The target is an anti-sigma factor antagonist from Desulfatirhabdium butyrativorans, or possibly a single domain of that protein.

Its sequence is: MDILTETAAERTIGRLKGRMDTLTTKTFDQWFANQMEQSRTRLILDMSELVYISSSGLRSLLAAAKQIKAAGGTLVLCGLTGVVRQVFQLSGFFTIFQVVDDLDKALQATG

The starting design, a helical minibinder of 77 residues, is: SEEEEEEEILRLLRRARRRRGAKRYNRISGALWAAYLGEDEDVAEAKARIRELLRDDPEDEEIFLRFLEVLERPEAQ

Modelled complex:
Amino acid sequence: MDILTETAAERTIGRLKGRMDTLTTKTFDQWFANQMEQSRTRLILDMSELVYISSSGLRSLLAAAKQIKAAGGTLVLCGLTGVVRQVFQLSGFFTIFQVVDDLDKALQATG
Amino acid sequence: SEEEEEEEILRLLRRARRRRGAKRYNRISGALWAAYLGEDEDVAEAKARIRELLRDDPEDEEIFLRFLEVLERPEAQ
């Protein structure tokens, strides 16, 4: 799993690539902790290159959502497709995460 | 497997969603996550909410409780 970090006008963008499962979700957890340590609490996760997410990945996203809420920040997800979109639908995550179609819309939603 | 258990739970959740329809399914999952992510949330509160909402449907109650338990399982070391 790879995460490319970009900054756009006080928003931090994490571009997730590969799989978010039991073996790889620690990469996300560490990346997220680093953003919190730097007080980067306006986050966009671009998930368009993420091809798989397990329950470990879902748990990490829930933990991130809790921390962002406690910090008074924002968390927007975008680019969900394929199996990942189906997992979000079945998990009920569309009821709690702000999900938009793509990065351009996520930048509009946080701008 | 742990992966096989997760796949089975997702299949069961998909079947429950088809049976109830998306609107009713999302009402249940939304209430679960509202309890889970609240200021004083814990797993017990989320489980209590599932039991309340699905009191008349023990099969679906079990599926949602199993899903929550998988999400709360600590990572193997």

The site on the target is mostly helical. One stretch supplies Ser55, Leu58, Arg59, Leu62 and Lys66, and another runs from Gln89 through Leu90, Ser91, Gly92 and Phe93 to Thr95 and Ile96. Loops bearing Arg19, Thr22, Tyr52 and Ser54 lie alongside. Every structure and every effect on binding described here comes from computation, not from experiment. Each mutant is built on the incumbent, the best design so far, and is compared with it. All changes are made in the binder.

The first mutant is E3K+L37T. Glu3, in helix 1, grazes the target's Tyr52. Leu37, in helix 2, rests against the target's Lys66 and Ile96 and takes a backbone hydrogen bond from Lys69. The predicted verdict is a loss. Thr37 hardly reaches Lys66, Lys3 sits near the target's Arg19, and the binder's Glu6 and Leu71 also give up contacts. Reduced nonpolar surface and repulsion between positive charges could both contribute.

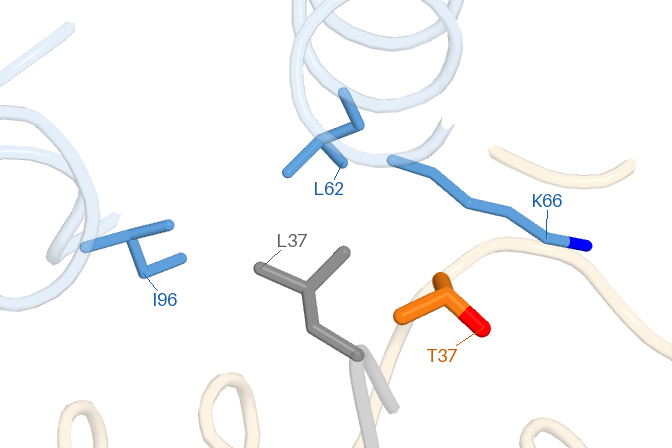
L37T beside the target's Leu62, Lys66 and Ile96, with the old side chain gray, the new one orange and target residues blue. Here and below, any dashes link polar atoms that lie close in one sampled model; the description keeps to bonds found in a majority of the models.

N26L+G30A alters helix 2, where Asn26 lies against the target's Thr95 and Gly30 just brushes it. This pair is expected to lower affinity sharply. No reliable bound structure emerges. Added nonpolar bulk may crowd Thr95, but the effects of the two changes cannot be separated.

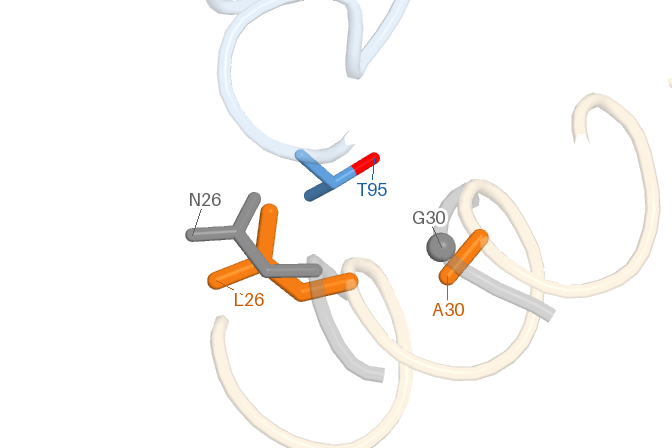
N26L+G30A near the target's Thr95.

E3D+Y36K shortens Glu3, with its light touch on the target's Tyr52, and replaces Tyr36 of helix 2, which lies across the target's Leu62 and Lys66. Given these changes, the mutant is expected to fall short of the incumbent. Asp3 has no lasting contact and Lys36 only skims Lys66, although the binder's Trp33 gains packing on Ser91. Trading a broad ring for a positive charge beside a target lysine is a plausible cause, but Asp3 may share in it.

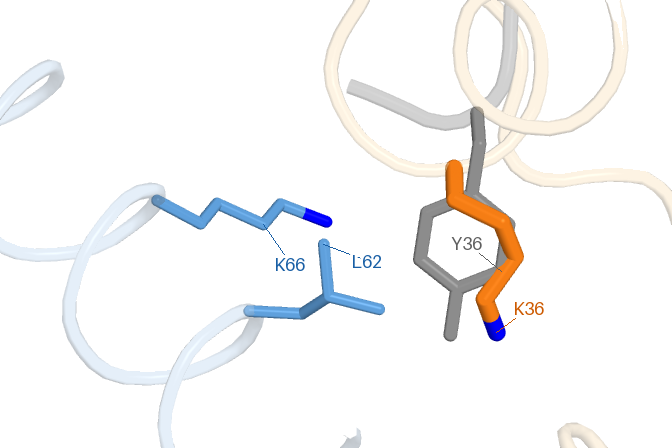
Y36K beside the target's Leu62 and Lys66.

R14I acts on helix 1, where Arg14 leans on the target's Leu90. The computed verdict is a large loss, and the complex can no longer be modelled with confidence. A hydrophobic neighbor evidently does not guarantee that a hydrophobic replacement will suit. Arginine can pack with its long, flexible stem while keeping its charge in water, which the short, branched isoleucine cannot imitate.

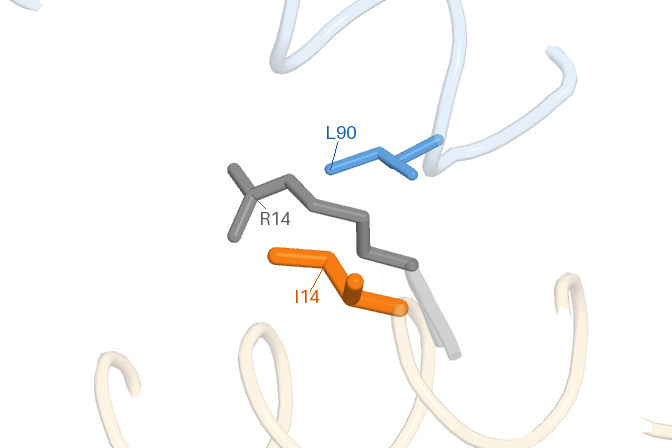
R14I next to the target's Leu90.

Y25D replaces a helix 2 tyrosine that both packs against the target's Leu90 and forms a hydrogen bond to its backbone. The change is expected to reduce affinity greatly. The model finds no dependable placement for the binder. Aspartate is probably too short to do either job, and it brings a negative charge to a nonpolar surface.

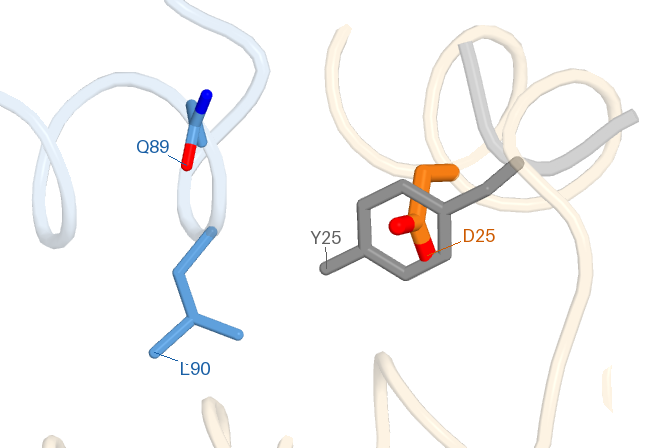
Y25D near the target's Gln89 and Leu90.

R14L returns to the arginine that rests on the target's Leu90. With leucine here, the mutant is expected to bind less well than the incumbent. Leu14 still touches Leu90, and the setback is smaller than with isoleucine, perhaps because leucine sits more comfortably in a helix. Arginine's length or charge seems to add something that the contacts do not reveal.

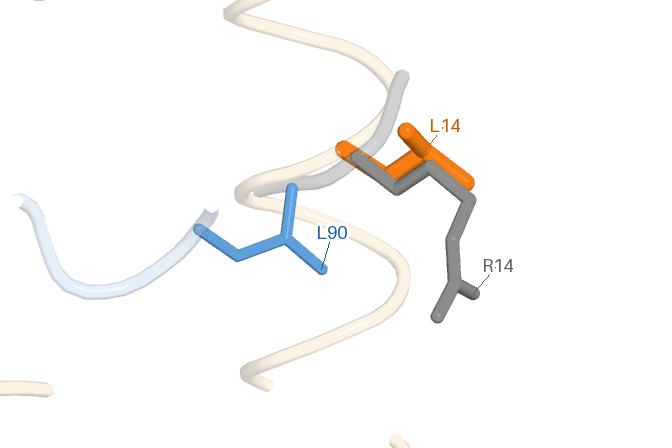
R14L against the target's Leu90.

F67Y+L71E changes helix 4. Phe67 sits on the target's Ser91, while Leu71 nestles against Ser55 and Leu58 and makes a backbone hydrogen bond to Arg59. The prediction is a heavy loss, with no trustworthy bound arrangement. Both changes add polar groups at packed positions. Placing a carboxylate against Leu58 is likely to be costly, though the new hydroxyl at position 67 could also interfere.

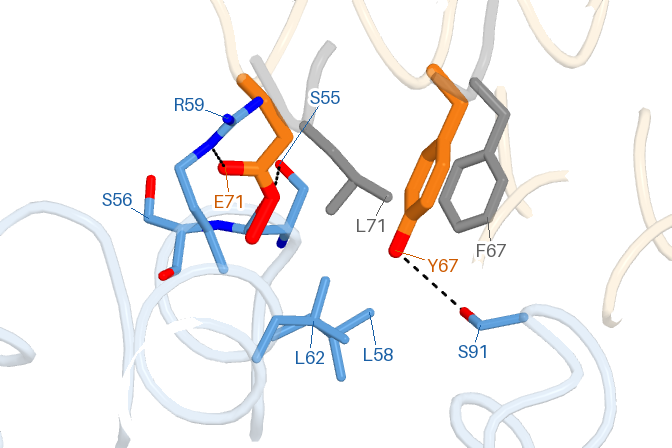
F67Y+L71E among the target's Ser55, Leu58, Arg59 and Ser91.

S29V replaces a small helix 2 residue that lightly touches the target's Ser91, Gly92 and Thr95. It is expected to leave affinity about the same. Val29 settles against Gly92, so there appears to be room for a larger side chain, but this contact brings no clear benefit. The incumbent keeps Ser29.

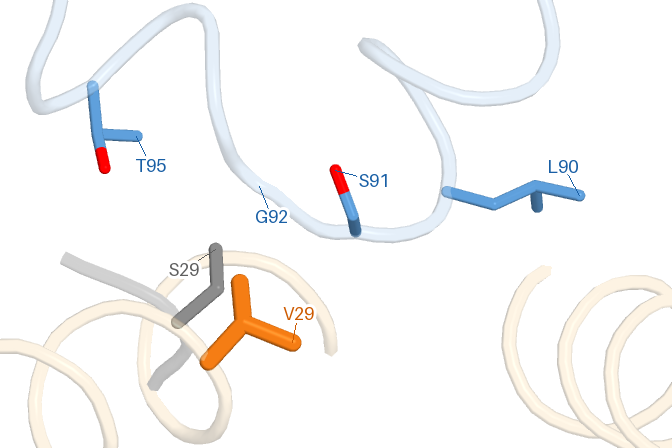
S29V facing the target's Ser91, Gly92 and Thr95.

L71I exchanges the leucine that meets the target's Ser55, Leu58 and Arg59 for its isomer. Given this change, the mutant is expected to surpass the incumbent in binding. Ile71 retains the packing on Ser55 and Leu58, and now packs against Arg59 in place of the backbone hydrogen bond. Since size and hydrophobicity are essentially unchanged, a better match of shape is the likely reason. The mutant becomes the incumbent, and L71I is carried forward.

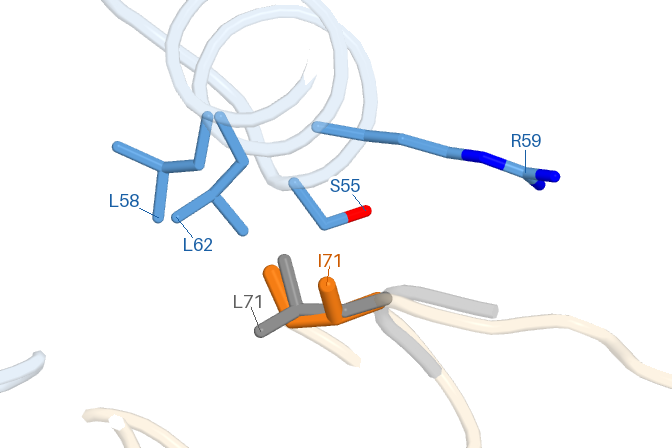
L71I among the target's Ser55, Leu58, Arg59 and Leu62.

E41M alters a loop glutamate that has no persistent contact with the target. The computed verdict is a loss. Met41 makes only glancing contact with the target's Lys66, and the binder's Ile71 slips off Leu58. Removing a negative charge near a lysine may be unfavorable, but the contacts do not explain the distant shift.

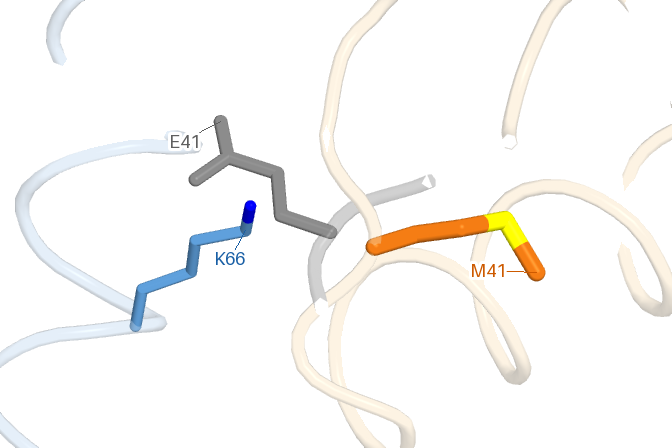
E41M near the target's Lys66.

W33L changes the middle of helix 2, where Trp33 spans the target's Leu62, Gly92, Phe93 and Ile96 and is hydrogen bonded to the backbone of Ser91. The change is expected to weaken binding severely. No convincing complex is obtained. Leucine is hydrophobic, but it covers far less area than the indole ring and has no side-chain hydrogen bond donor, so the tryptophan probably acts as a central anchor.

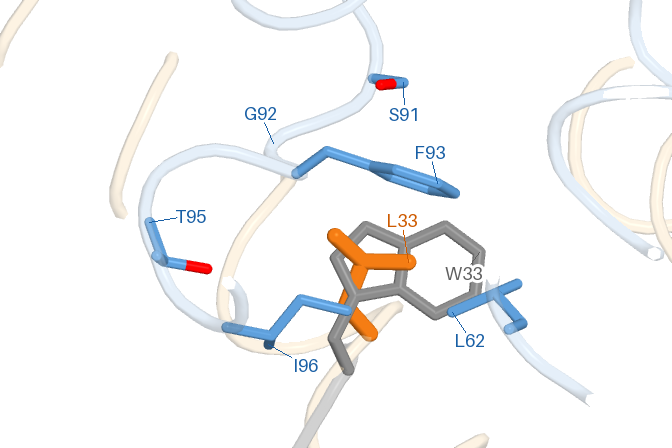
W33L facing the target's Leu62, Ser91, Gly92, Phe93 and Ile96.

P74A replaces a proline in the binder's C-terminal loop that makes no steady contact. With alanine here, predicted binding roughly equals that of the incumbent. Ala74 reaches the target's Ser55 and Ser56, while the binder's Leu37 loses its packing on Lys66. The two effects may offset each other, and Pro74 stays.

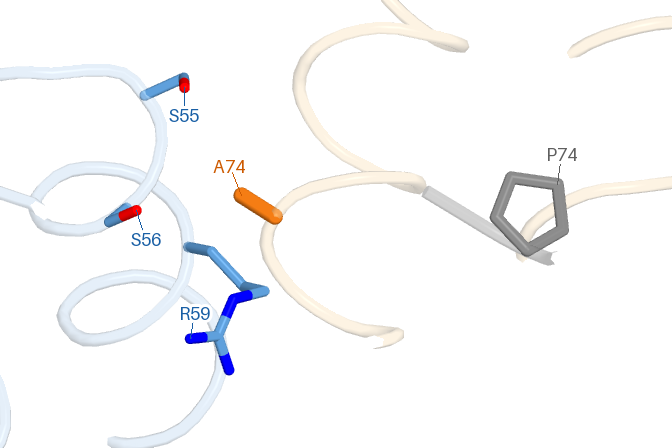
P74A near the target's Ser55, Ser56 and Arg59, with the old binder laid onto the new pose.

E75Q removes the charge from the next residue, Glu75, which has no regular partner on the target. The predicted verdict is neutral. Gln75 brushes the target's Thr25, Ser56 and Arg59, contacts that are presumably too slight to matter. The change is not kept.

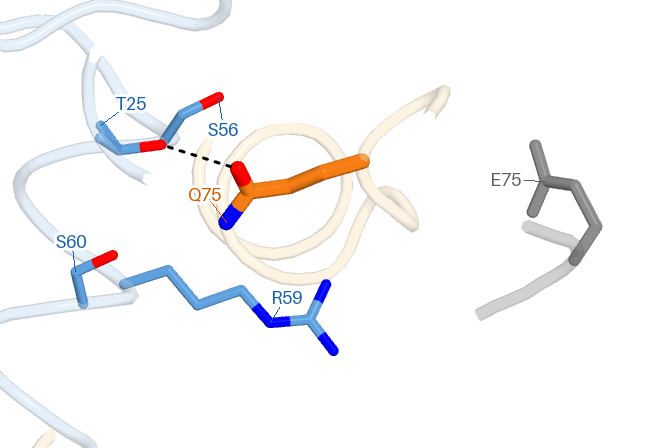
E75Q near the target's Thr25, Ser56 and Arg59, with the old binder laid onto the new pose.

R17I+Y25R replaces Arg17 of helix 1, which lies along the target's Gln89, together with the tyrosine that packs on and hydrogen bonds to Leu90. The pair is expected to lower affinity substantially, and the binder has no well-defined position. Losing the tyrosine could be enough, as Y25D suggests, so this mutant says little about Ile17 itself.

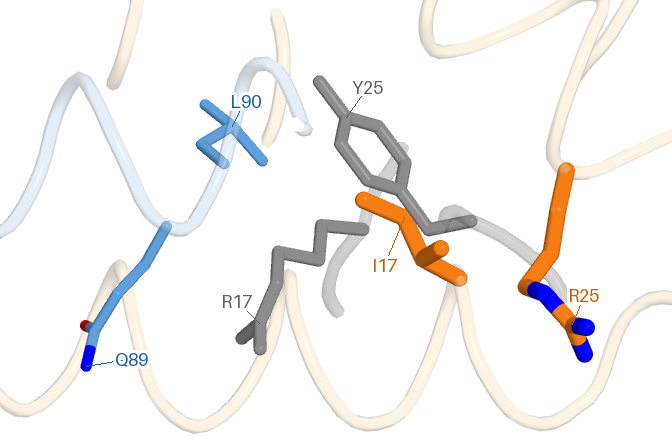
R17I+Y25R beside the target's Gln89 and Leu90.

R14F+I71Y introduces aromatic rings in place of Arg14, on the target's Leu90, and Ile71, on its Ser55, Leu58 and Arg59. Given both changes, the mutant is expected to fall far short of the incumbent. Its bound structure is uncertain. Tyrosine may be too bulky for a spot that distinguishes isoleucine from leucine, but the other replacements of Arg14 also fare poorly, so either change could be responsible.

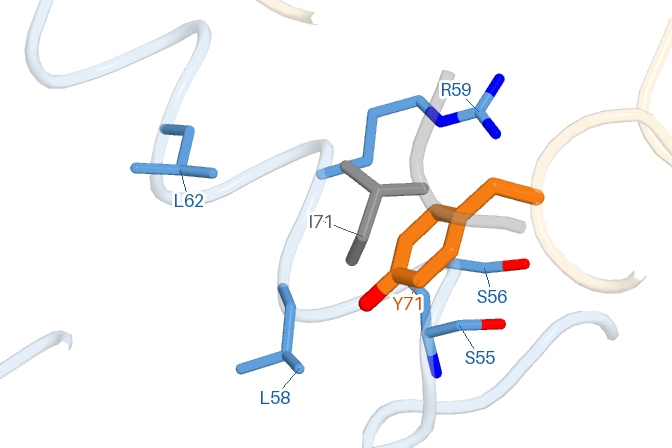
I71Y among the target's Ser55, Leu58, Arg59 and Leu62.

I71L+E72R restores leucine where Ile71 meets the target's Ser55, Leu58 and Arg59, and reverses the charge of Glu72, a helix 4 residue just within reach of Arg59. The computed verdict is a large loss. Leu71 keeps Ser55 and Leu58 but leaves Arg59, and Arg72 finds no stable partner. At the target's Lys66, the binder gains a backbone hydrogen bond from Gly38 and loses the packing of Leu37. Undoing L71I probably explains part of the loss, and a positive charge near Arg59 may add to it.

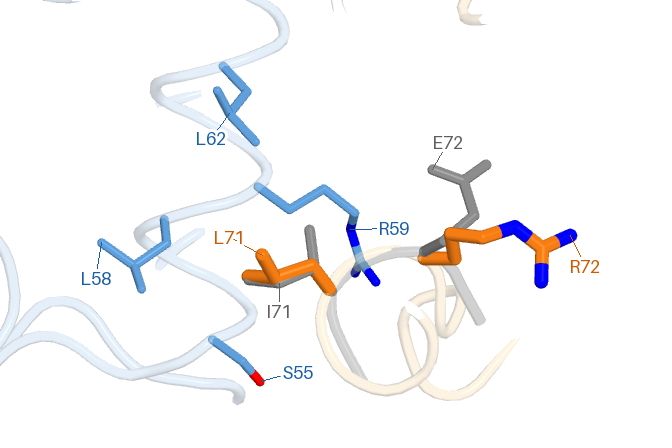
I71L+E72R beside the target's Ser55, Leu58 and Arg59.

Y36F removes only the hydroxyl from the tyrosine lying on the target's Leu62 and Lys66. This change is expected to lower affinity markedly. Phe36 holds on to Leu62 but not Lys66, while the binder's Glu6 loses packing on Ser55 and Ile71 loses Leu58. Both replacements at position 36 weaken the contact with Lys66, suggesting that a ring with a polar tip helps seat the binder. The size of the loss is not fully explained by the contacts.

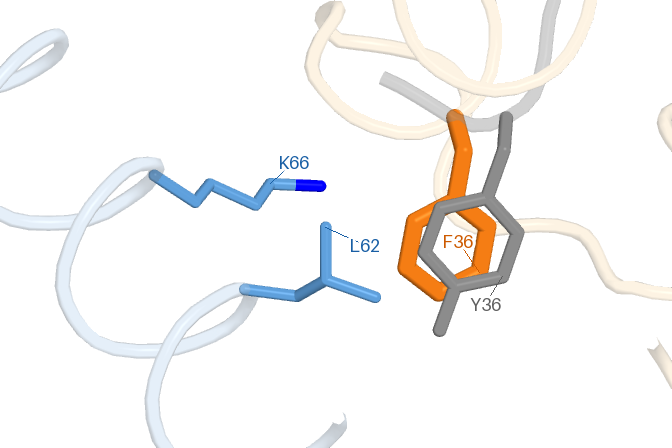
Y36F against the target's Leu62 and Lys66.

E6D+S29M shortens Glu6 of helix 1, which packs against the target's Ser55 and hydrogen bonds to its side chain and backbone. It also lengthens Ser29, which grazes the target's Ser91, Gly92 and Thr95. Given this pair, the mutant is expected to outdo the incumbent in binding. Asp6 preserves the Ser55 interactions, and Met29 packs on Ser91 as well as Gly92, going beyond what valine reaches. The binder's Glu2 also forms new hydrogen bonds to Ser54 and the backbone of Thr22. The shorter acid may draw helix 1 closer while methionine fills spare room, but neither change is tested alone. Both are carried forward in the new incumbent.

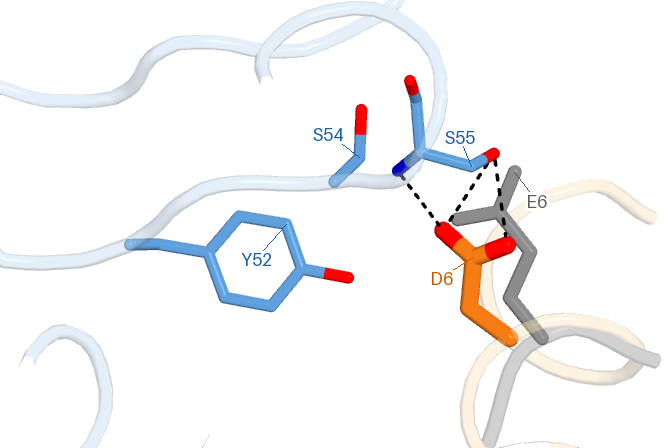
E6D beside the target's Tyr52, Ser54 and Ser55.

E75Q is tried again in this background, where Glu75 now rests against the target's Thr22. The predicted verdict is once more neutral. Gln75 makes the same contact, which suggests that the charge matters little here, and the incumbent keeps Glu75.

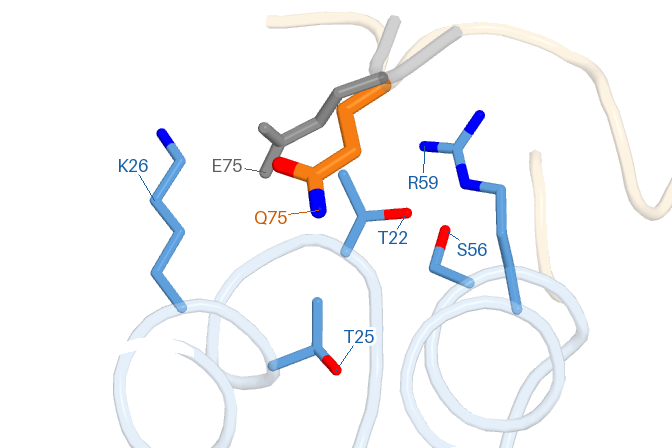
E75Q near the target's Thr22, Thr25, Lys26 and Arg59.

The best design overall is therefore E6D+S29M+L71I. It is predicted to bind far better than the starting design, and its interface is modelled with confidence.

Its sequence is: SEEEEDEEILRLLRRARRRRGAKRYNRIMGALWAAYLGEDEDVAEAKARIRELLRDDPEDEEIFLRFLEVIERPEAQ

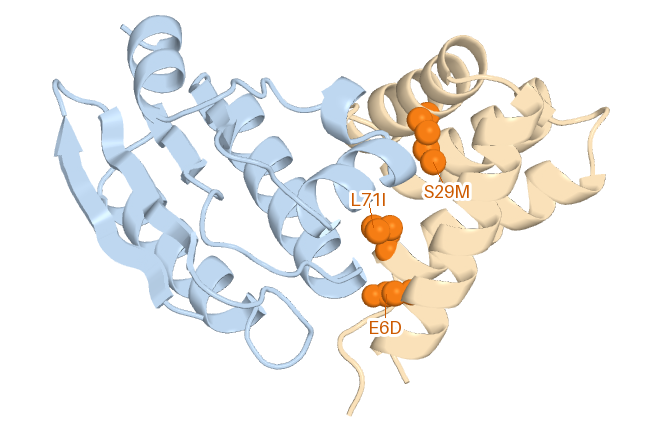
The whole final complex, with the target pale blue, the binder pale orange and the side chains that differ from the start shown as orange spheres.

The predictions favor a binder that covers the target's nonpolar patch with large side chains able to make polar contacts as well. Tryptophan at binder position 33 spans the target's Leu62, Gly92, Phe93 and Ile96 and bonds to the backbone of Ser91. Tyrosine at 25 similarly serves Leu90, and tyrosine at 36 bridges Leu62 and Lys66. Arginine at 14, also on Leu90, is preferred to the hydrophobic replacements tried, and isoleucine at 71 is preferred to leucine against Ser55 and Leu58.

Support comes from the binder's Leu10, Arg17, Met29, Leu37 and Phe67, although their individual contributions are not isolated. At the polar edge of the site, the favored design uses acids, Glu2 and Asp6, to hydrogen bond with the target's Thr22 and its run of Ser54, Ser55 and Ser56. Binder positions 74 and 75 tolerate the changes tried without clear benefit.

The predictions argue against shrinking the aromatic anchors, removing the hydroxyl of Tyr36, or making Arg14 or Glu41 hydrophobic. Less firmly, because the evidence comes from paired changes, they discourage nonpolar bulk at binder positions 26 and 30, an acid or a large ring at 71, and new positive charges near the target's Arg19, Arg59 and Lys66.